Student: What is the target, and where is the site on it?

Tutor: It is a ketosteroid isomerase-like protein from Actinomycetes, possibly one domain of a longer chain. The site lies mostly on beta strands and their neighboring loops. Structures and outcomes here are all computed, and no experiment supports any statement about binding.

Student: The target sequence is: MVTNRTDEFATALTALEGGGGLDTFLTVFADDVELHRPETQQELDGIDGARSFWRQYLGMFDEIRSDFSRVVDGPVGVLEWTSTGRLASGAPITYAGVSLLDFDDAGKVTRFATYFDTQAFGPTPAAS

The starting binder, a nanobody, is: EVQLVESGGGLVQPGGSLRLSCAASGRTFEIYVMGWFRQAPGQEREFVALIVWKNDRKDYSDSAKGRFTISRDNAKNTVYLQMNSLKPEDTGVYFCAALSRSRGVRLYWGQGTQVTVSS

The two are predicted to dock like this:
């Protein structure tokens, strides 16, 4: 069986998005995990931070599904993804980004940083 | 399409310094993030540093923090990596990466530039 930590994370996230339990998903993270949305300067720490981070994520959507176009394993895992779904308001959304994952020796995620097309969530431009 | 061209690699002794450059070019594109990854022979590609284009926020790997500095020239669509106090374990091919919109948003990679640190 070919298994890598970055693919395992992608699988766990897919399960979360498909209705899997948040507490089950959180088991992929180390107790001292750092979670970052650098473009909005959000930083959260620990399992409580991870719970808040992913609750915020799920709370933005009525439904969301991520497709991973590239998964690069290594000391830092790289996920290139496109996500499609509906915002909590009911509006459709498609957006894309990249996420970086650091792991400990047990394969738990110690750092999660996500970078994405924030304009997909922004207000309608006045000139459009 | 966005094209990324790295330069500035070379052979250097331990404790030395190098400055890498990566220029993004192409038709109509917008950069969200640029940065650097590296790959030693027989190893997986590893994160080194990223810079967020809209707010200049910088992130470094643990191995880079304190020794490497990422910076940019917005007018030239160019990112730099100043590498100081180089060690043999910094040896590898350094790849520029960019999260950028042209038709859609994707992660672009350069061809890489070799950095060798040996006595």
């Amino acid at each position: 069986m070919v298994t890598n930590r970055t693919d395992e994370f992608a699988t766990a996230l897919t399960a979360l998005e498909g209705g899997g339990g948040l507490d089950t998903f959180l088991t992929v993270f180390a107790d001292d995990v750092e979670l970052h949305r650098p473009e909005t300067q959000q930083e959260l720490d620990g399992i409580d931070g991870a719970r808040s981070f992913w609750r915020q994520y799920l709370g933005m959507f009525d439904e969301i599904r991520s497709d991973f176009s590239r998964v690069v394993d290594g000391p830092v895992g790289v996920l290139e993804w496109t996500s499609t779904g509906r915002l909590a308001s009911g509006a459709p959304i498609t957006y894309a980004g990249v996420s970086l994952l650091d792991f400990d020796d047990a394969g738990k995620v110690t750092r999660f940083a996500t970078y994405f097309d924030t304009q997909a969530f922004g207000p309608t431009p006045a000139a459009s | 399409e966005v094209q990324l061209v790295e330069s500035g690699g070379g052979l250097v002794q331990p404790g030395g310094s190098l400055r890498l450059s990566c220029a993004a070019s192409g038709r109509t594109f917008e950069i969200y993030v640029m940065g650097w990854f590296r790959q030693a022979p027989g190893q997986e590609r590893e994160f080194v540093a990223l810079i967020v284009w809209k707010n200049d926020r910088k992130d470094y790997s643990d191995s880079a923090k304190g020794r490497f500095t990422i910076s940019r020239d917005n007018a030239k669509n160019t990112v730099y990596l100043q590498m100081n106090s180089l060690k043999p374990e910094d040896t590898g091919v350094y790849f520029c990466a960019a999260l950028s919109r042209s038709r859609g948003v994707r992660l672009y990679w350069g061809q890489g530039t070799q950095v060798t640190v040996s006595s």

Both are numbered sequentially, without an antibody scheme. How does the nanobody dock?

Tutor: The predictions cannot place it reliably. It is our first reference, meaning the best design so far, which each new design modifies and is compared with. All mutations are in the binder.

Student: What does p.Tyr32Trp do in CDR1?

Tutor: It is predicted to diminish binding. Tryptophan is bulkier and lacks tyrosine's hydroxyl, but neither version docks reliably, so contacts cannot explain the loss. We keep the reference.

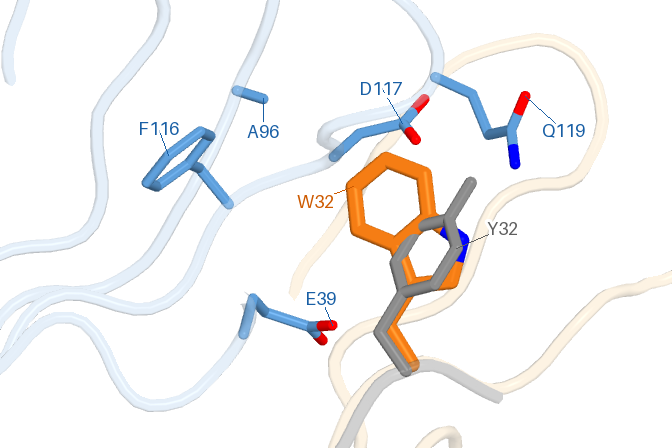
Close-up of p.Tyr32Trp near target Ala96, Phe116 and Asp117, with the old side chain gray, the new one orange and target residues blue. Throughout, dashed lines are the polar contacts of just the one model drawn; the discussion ignores those that don't recur across predictions.

Student: And p.Asn55Asp in CDR2?

Tutor: Predicted affinity falls, so Asn55 stays. The mutation adds negative charge with little change in shape, but the docking remains too uncertain to say what that charge meets.

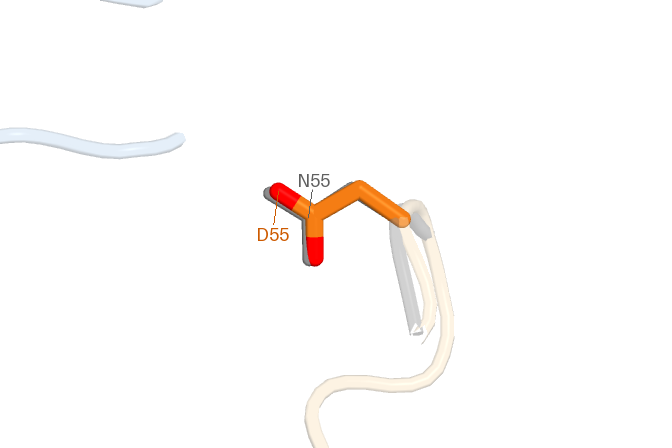
Overlay of p.Asn55Asp, with no target residue close enough to draw.

Student: What about p.Ser102Gly in CDR3?

Tutor: Predicted binding is essentially unchanged. Glycine allows the loop more freedom, yet makes no lasting contact with the target. The mutation is not carried forward.

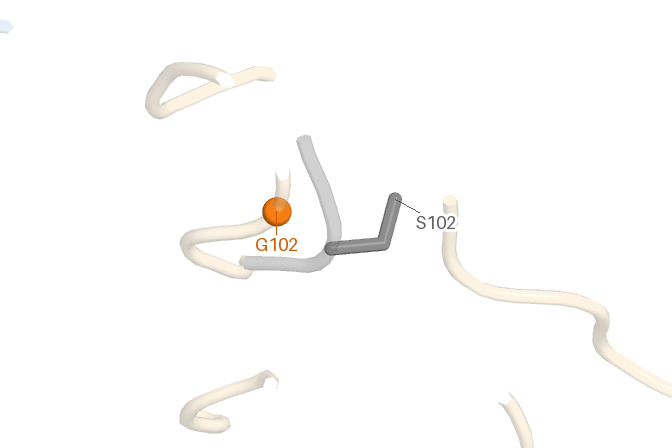
Close-up of p.Ser102Gly, with no target residue near enough to show.

Student: Suppose p.Lys54His in CDR2 joins p.Val105Trp and p.Arg106Lys in CDR3?

Tutor: That is a poorer predicted binder, and we drop it. It trades a lysine for a mostly neutral ring, adds bulk and exchanges one positive side chain for another. With the complex unresolved, no single mutation can be blamed.

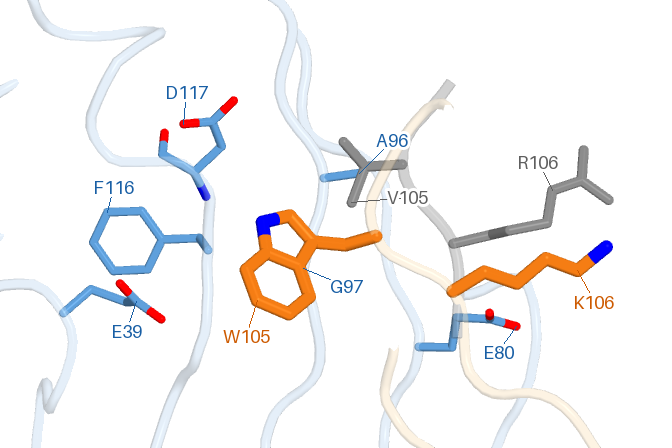
Close-up of p.Val105Trp and p.Arg106Lys with target Glu80, Ala96 and Phe116.

Student: How does p.Val105Ser fare alone?

Tutor: It is expected to hurt, so valine stays. A small polar side chain replaces a hydrophobic one, with no trustworthy contacts before or after to show why that matters.

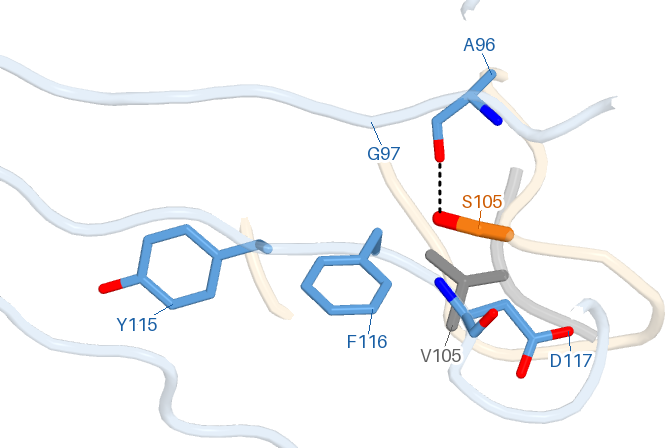
Overlay of p.Val105Ser near target Ala96, Gly97 and Tyr115.

Student: And p.Val33Arg in CDR1?

Tutor: Predicted affinity drops, and the reference stands. Arginine is long and charged where valine is compact and nonpolar, though its surroundings on the target remain uncertain.

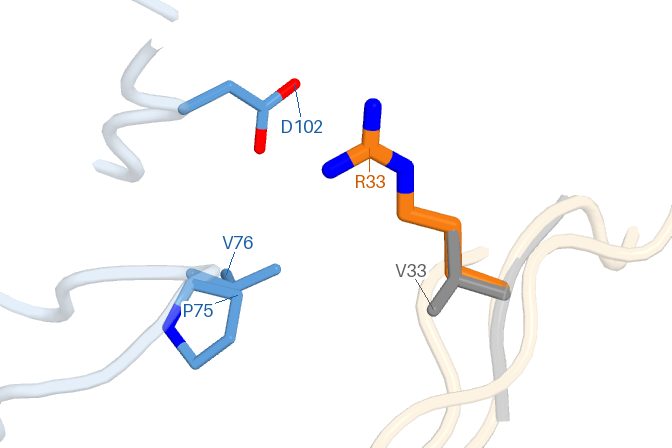
Overlay of p.Val33Arg beside target Pro75, Val76 and Asp102.

Student: What of p.Glu30Thr in CDR1 with p.Arg57Trp and p.Asp59Phe in CDR2?

Tutor: Together they are predicted to diminish binding, and none is kept. Removing three charges and adding two aromatic rings offers more hydrophobic surface, but still yields no definite docking.

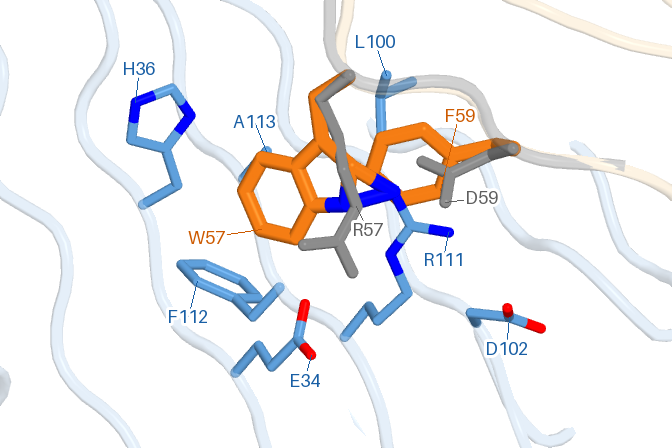
Overlay of p.Arg57Trp and p.Asp59Phe with target His36, Leu100 and Arg111.

Student: What if p.Glu30Ser comes with p.Leu107Trp in CDR3?

Tutor: The pair is expected to hurt and is set aside. CDR1 loses a charge and CDR3 gains a large ring, but there is no dependable interface in which to judge either.

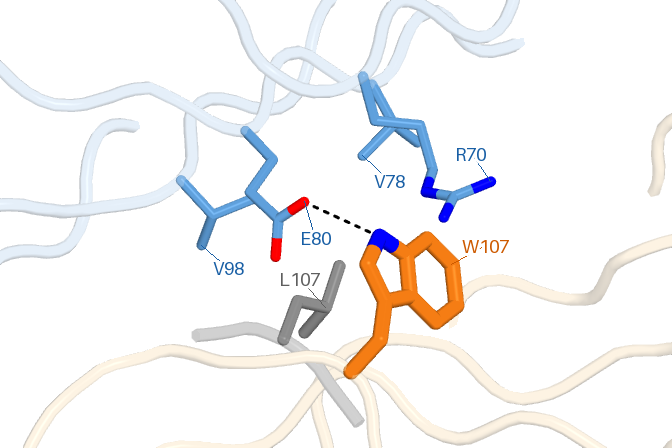
Close-up of p.Leu107Trp among target Val78, Glu80 and Val98.

Student: And p.Asp59Gly in CDR2 with p.Leu99Thr in CDR3?

Tutor: This makes a poorer predicted binder, so we keep neither. Both side chains shrink, giving up charge at one position and hydrophobic reach at the other. The binder's placement is still unclear.

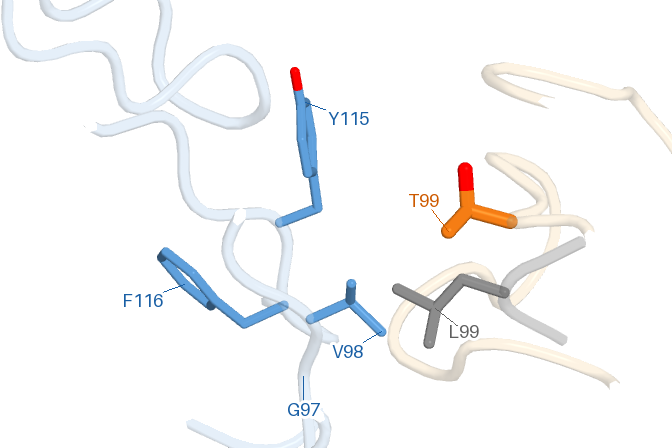
Close-up of p.Leu99Thr near target Gly97, Val98 and Tyr115.

Student: What does p.Val33Thr do?

Tutor: It lowers predicted affinity, and Val33 remains. Threonine keeps valine's branched shape but swaps a methyl for a hydroxyl. That may indicate a preference for nonpolar character, though no reliable contacts confirm it.

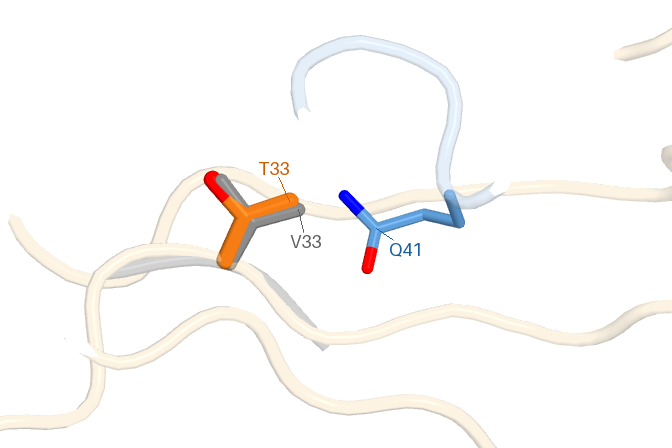
Overlay of p.Val33Thr with target Gln41.

Student: How about p.Tyr32Arg, p.Leu50Pro and p.Arg106Glu, one in each CDR?

Tutor: The combination is predicted to diminish binding and is discarded. It replaces a ring with a charge, constrains the backbone and reverses another charge. Any of these could matter, and the unsettled docking cannot separate them.

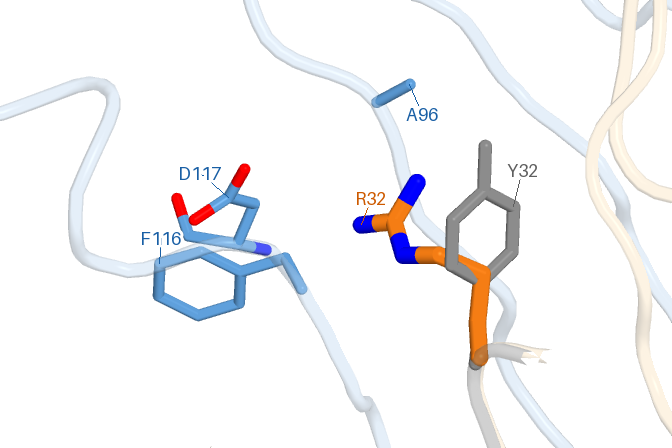
Overlay of p.Tyr32Arg near target Ala96, Phe116 and Asp117.

Student: And p.Phe29Ser in CDR1 with p.Gly104Asn and p.Leu107Phe in CDR3?

Tutor: Predicted affinity rises sharply, and this becomes the reference. The binder now has a defined position. Its Phe107 rests against target Val71, Glu80 and Val98, and a backbone hydrogen bond links it to Glu80. A flat hydrophobic ring plausibly suits those valines and the carbon portion of the glutamate.

Ser29 and Asn104 make no persistent target contact, but they could influence loop shape, so the gain belongs to all three mutations. Size alone seems insufficient, since the earlier design carrying Trp107 fares poorly, albeit with a different accompanying mutation.

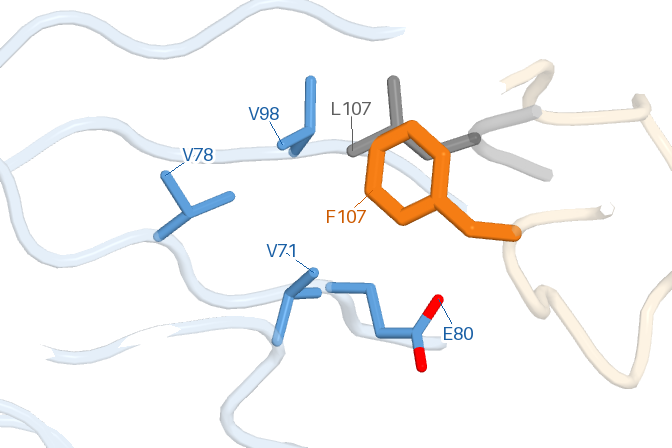
Close-up of p.Leu107Phe with target Val71, Val78, Glu80 and Val98.

Student: What happens with p.Ser102Lys, p.Val105Ile and p.Phe107His, all in CDR3?

Tutor: They are expected to hurt badly, and the reference holds. In the reference, binder Ser102 has no regular partner, Val105 touches target Ala96, and Phe107 covers the valine patch. With the mutations, the docking becomes uncertain again. Smaller, more polar histidine may suit that patch poorly, but the added charge or the bulkier isoleucine could also contribute.

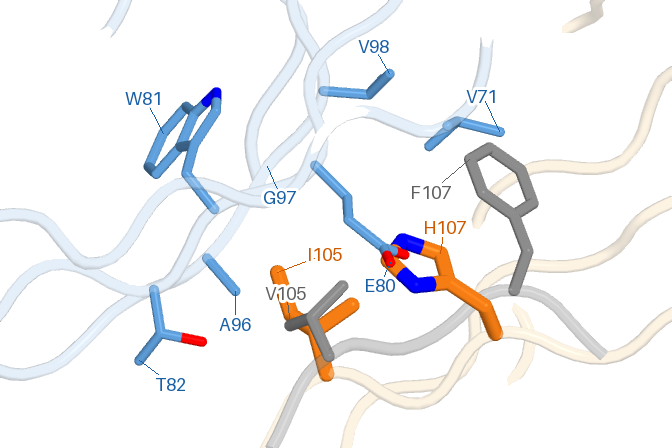
Overlay of p.Phe107His and p.Val105Ile near target Val71, Glu80, Ala96 and Val98.

Student: What about p.Val52Thr in CDR2 together with p.Val105Ser?

Tutor: This pair is predicted to boost binding, giving a new reference. Binder Thr52 leans on target Tyr115 just as the similarly shaped valine does. Ser105 gives up valine's contact with target Ala96 without a steady replacement, while binder Arg57 gains contact with target Gln41.

These shifts do not clearly explain the gain or assign it to one mutation. Since p.Val105Ser alone is unfavorable in the starting design, its effect may depend on context, or Thr52 may outweigh it.

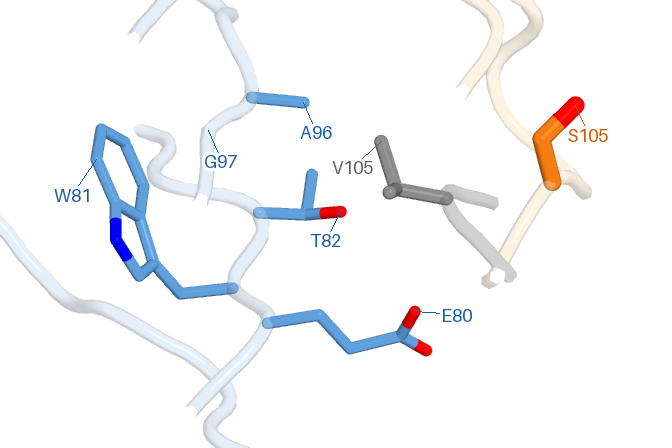
Close-up of p.Val105Ser with target Trp81, Thr82 and Ala96.

Student: And p.Tyr32Phe in CDR1?

Tutor: It is a better predicted binder and takes over as the reference. Binder Tyr32 hydrogen-bonds to the backbone of target Ala96 and Gly97, and lies against Gly97, Phe116 and Asp117. Phenylalanine loses the hydrogen bonding, keeps that packing and extends it to Ala96.

Perhaps the ring sits more snugly without its hydroxyl, and a polar group no longer has to shed water. Tryptophan's poorer result in the starting design also argues against simply wanting any aromatic ring.

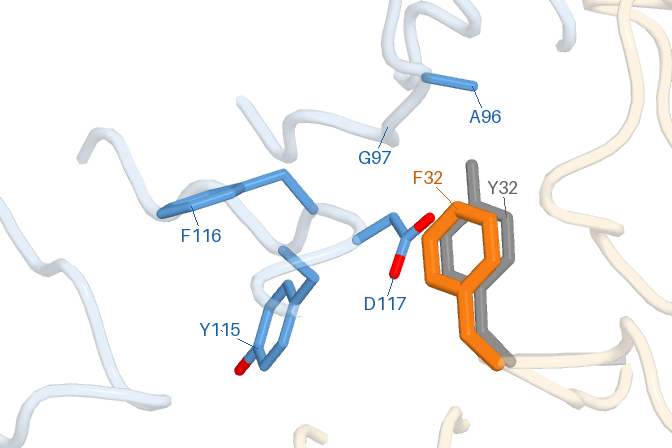
Close-up of p.Tyr32Phe with target Ala96, Gly97, Phe116 and Asp117.

Student: What does p.Leu99Val do in CDR3?

Tutor: Predicted affinity falls steeply, so leucine stays. Binder Leu99 reaches target Gly97 and Val98, whereas the shorter valine makes no consistent contact. Binder Val33, Phe37 and Arg45 also lose their contacts with target Val98, Val71 and Val72, respectively. Framework Trp109 gains one with target Arg70, which suggests the binder shifts. Leucine's length may be what seats it on this flat stretch.

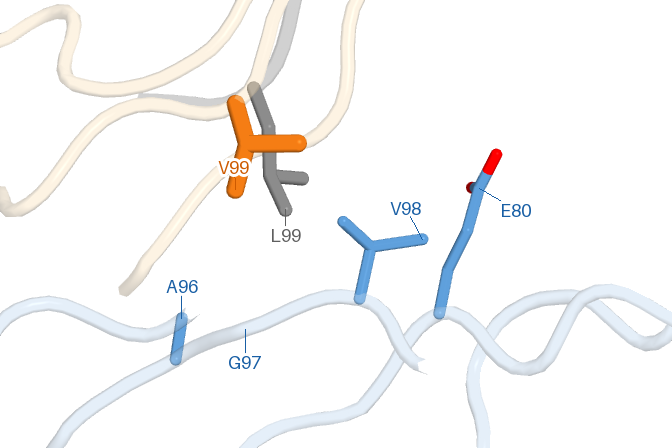
Close-up of p.Leu99Val beside target Gly97 and Val98.

Student: And p.Val33Gly?

Tutor: It is predicted to diminish binding greatly and is not kept. Binder Val33 nestles against target Val98, and glycine has no side chain to do so. Contacts also vanish between binder Phe32 and target Asp117, binder Arg45 and target Val72, and binder Thr52 and target Glu39. Together with the arginine and threonine results, this suggests that a compact hydrophobic group here supports the wider interface.

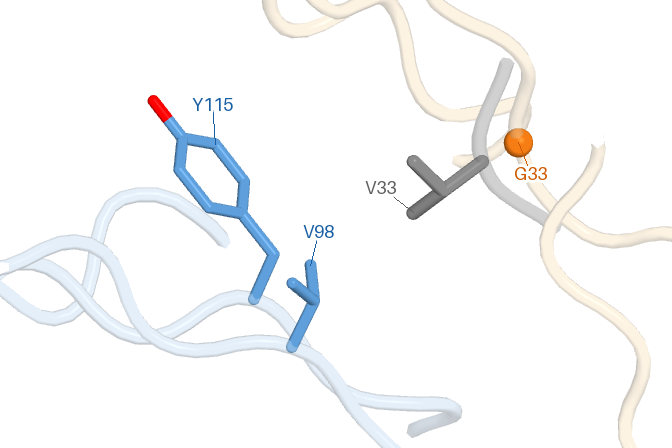
Close-up of p.Val33Gly with target Val98 and Tyr115.

Student: How does p.Leu99Arg fare?

Tutor: It is a far poorer predicted binder, so the reference is unchanged. Leucine's contacts with target Gly97 and Val98 give way to a complex that cannot be placed reliably. Arginine has length, but its charge is probably costly on this nonpolar patch. With the valine result, and more tentatively the design carrying Thr99, this points to a need for both reach and hydrophobicity.

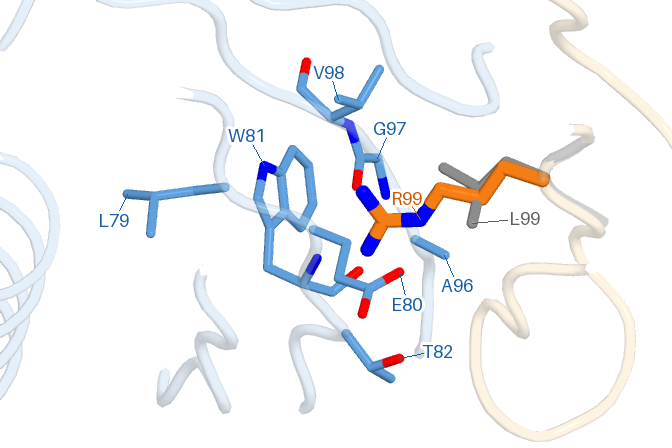
Overlay of p.Leu99Arg near target Glu80, Gly97 and Val98.

Student: Which design is best overall?

Tutor: The one carrying p.Phe29Ser, p.Tyr32Phe, p.Val52Thr, p.Gly104Asn, p.Val105Ser and p.Leu107Phe. Its predicted binding is far better than the start's, and its interface is modelled with confidence.

Its sequence is: EVQLVESGGGLVQPGGSLRLSCAASGRTSEIFVMGWFRQAPGQEREFVALITWKNDRKDYSDSAKGRFTISRDNAKNTVYLQMNSLKPEDTGVYFCAALSRSRNSRFYWGQGTQVTVSS

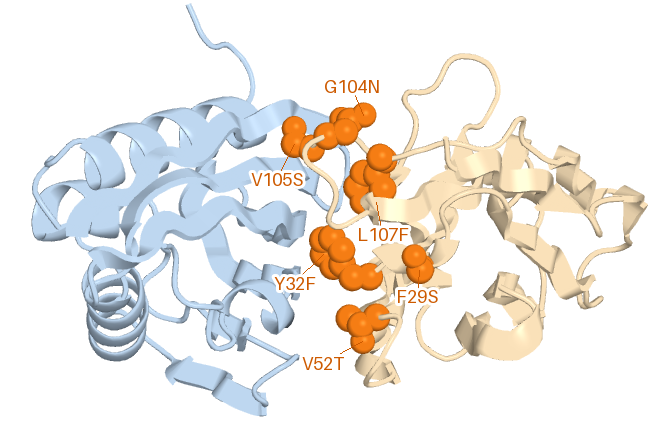
The whole final complex, with the target pale blue, the binder pale orange and side chains that differ from the start as orange spheres.

Student: So what does this target want from a binder?

Tutor: The predictions favor close hydrophobic packing across its strands. Binder Val33, Leu99 and Phe107 converge on target Val98, while Phe32 covers the patch around Gly97 and Phe116. Position 33 seems to need a compact nonpolar side chain, 99 a longer one, and 32 a plain aromatic ring. Phenylalanine also appears to suit 107, though it is never changed alone. Framework Phe37, Phe47 and Trp109 extend the packing across target Val71, Val72, Val76 and Val78, and binder Leu50 meets target Leu100 and Tyr115.

Polar partners surround this core. Binder Asp59 forms a salt bridge with target Arg111 and a hydrogen bond with Tyr115. Binder Arg101 pairs with target Asp117 and hydrogen-bonds to Gln119. Binder Arg57 hydrogen-bonds to the backbone of target Pro38, and in this final model binder Ser105 does so to target Thr82. Their individual worth is untested, as is the possible repulsion between binder Asp62 and target Asp102.

Above all, the predictions favor keeping that nonpolar core filled. They disfavor shrinking or charging positions 33 and 99, adding polarity at 33, and enlarging the ring at 32.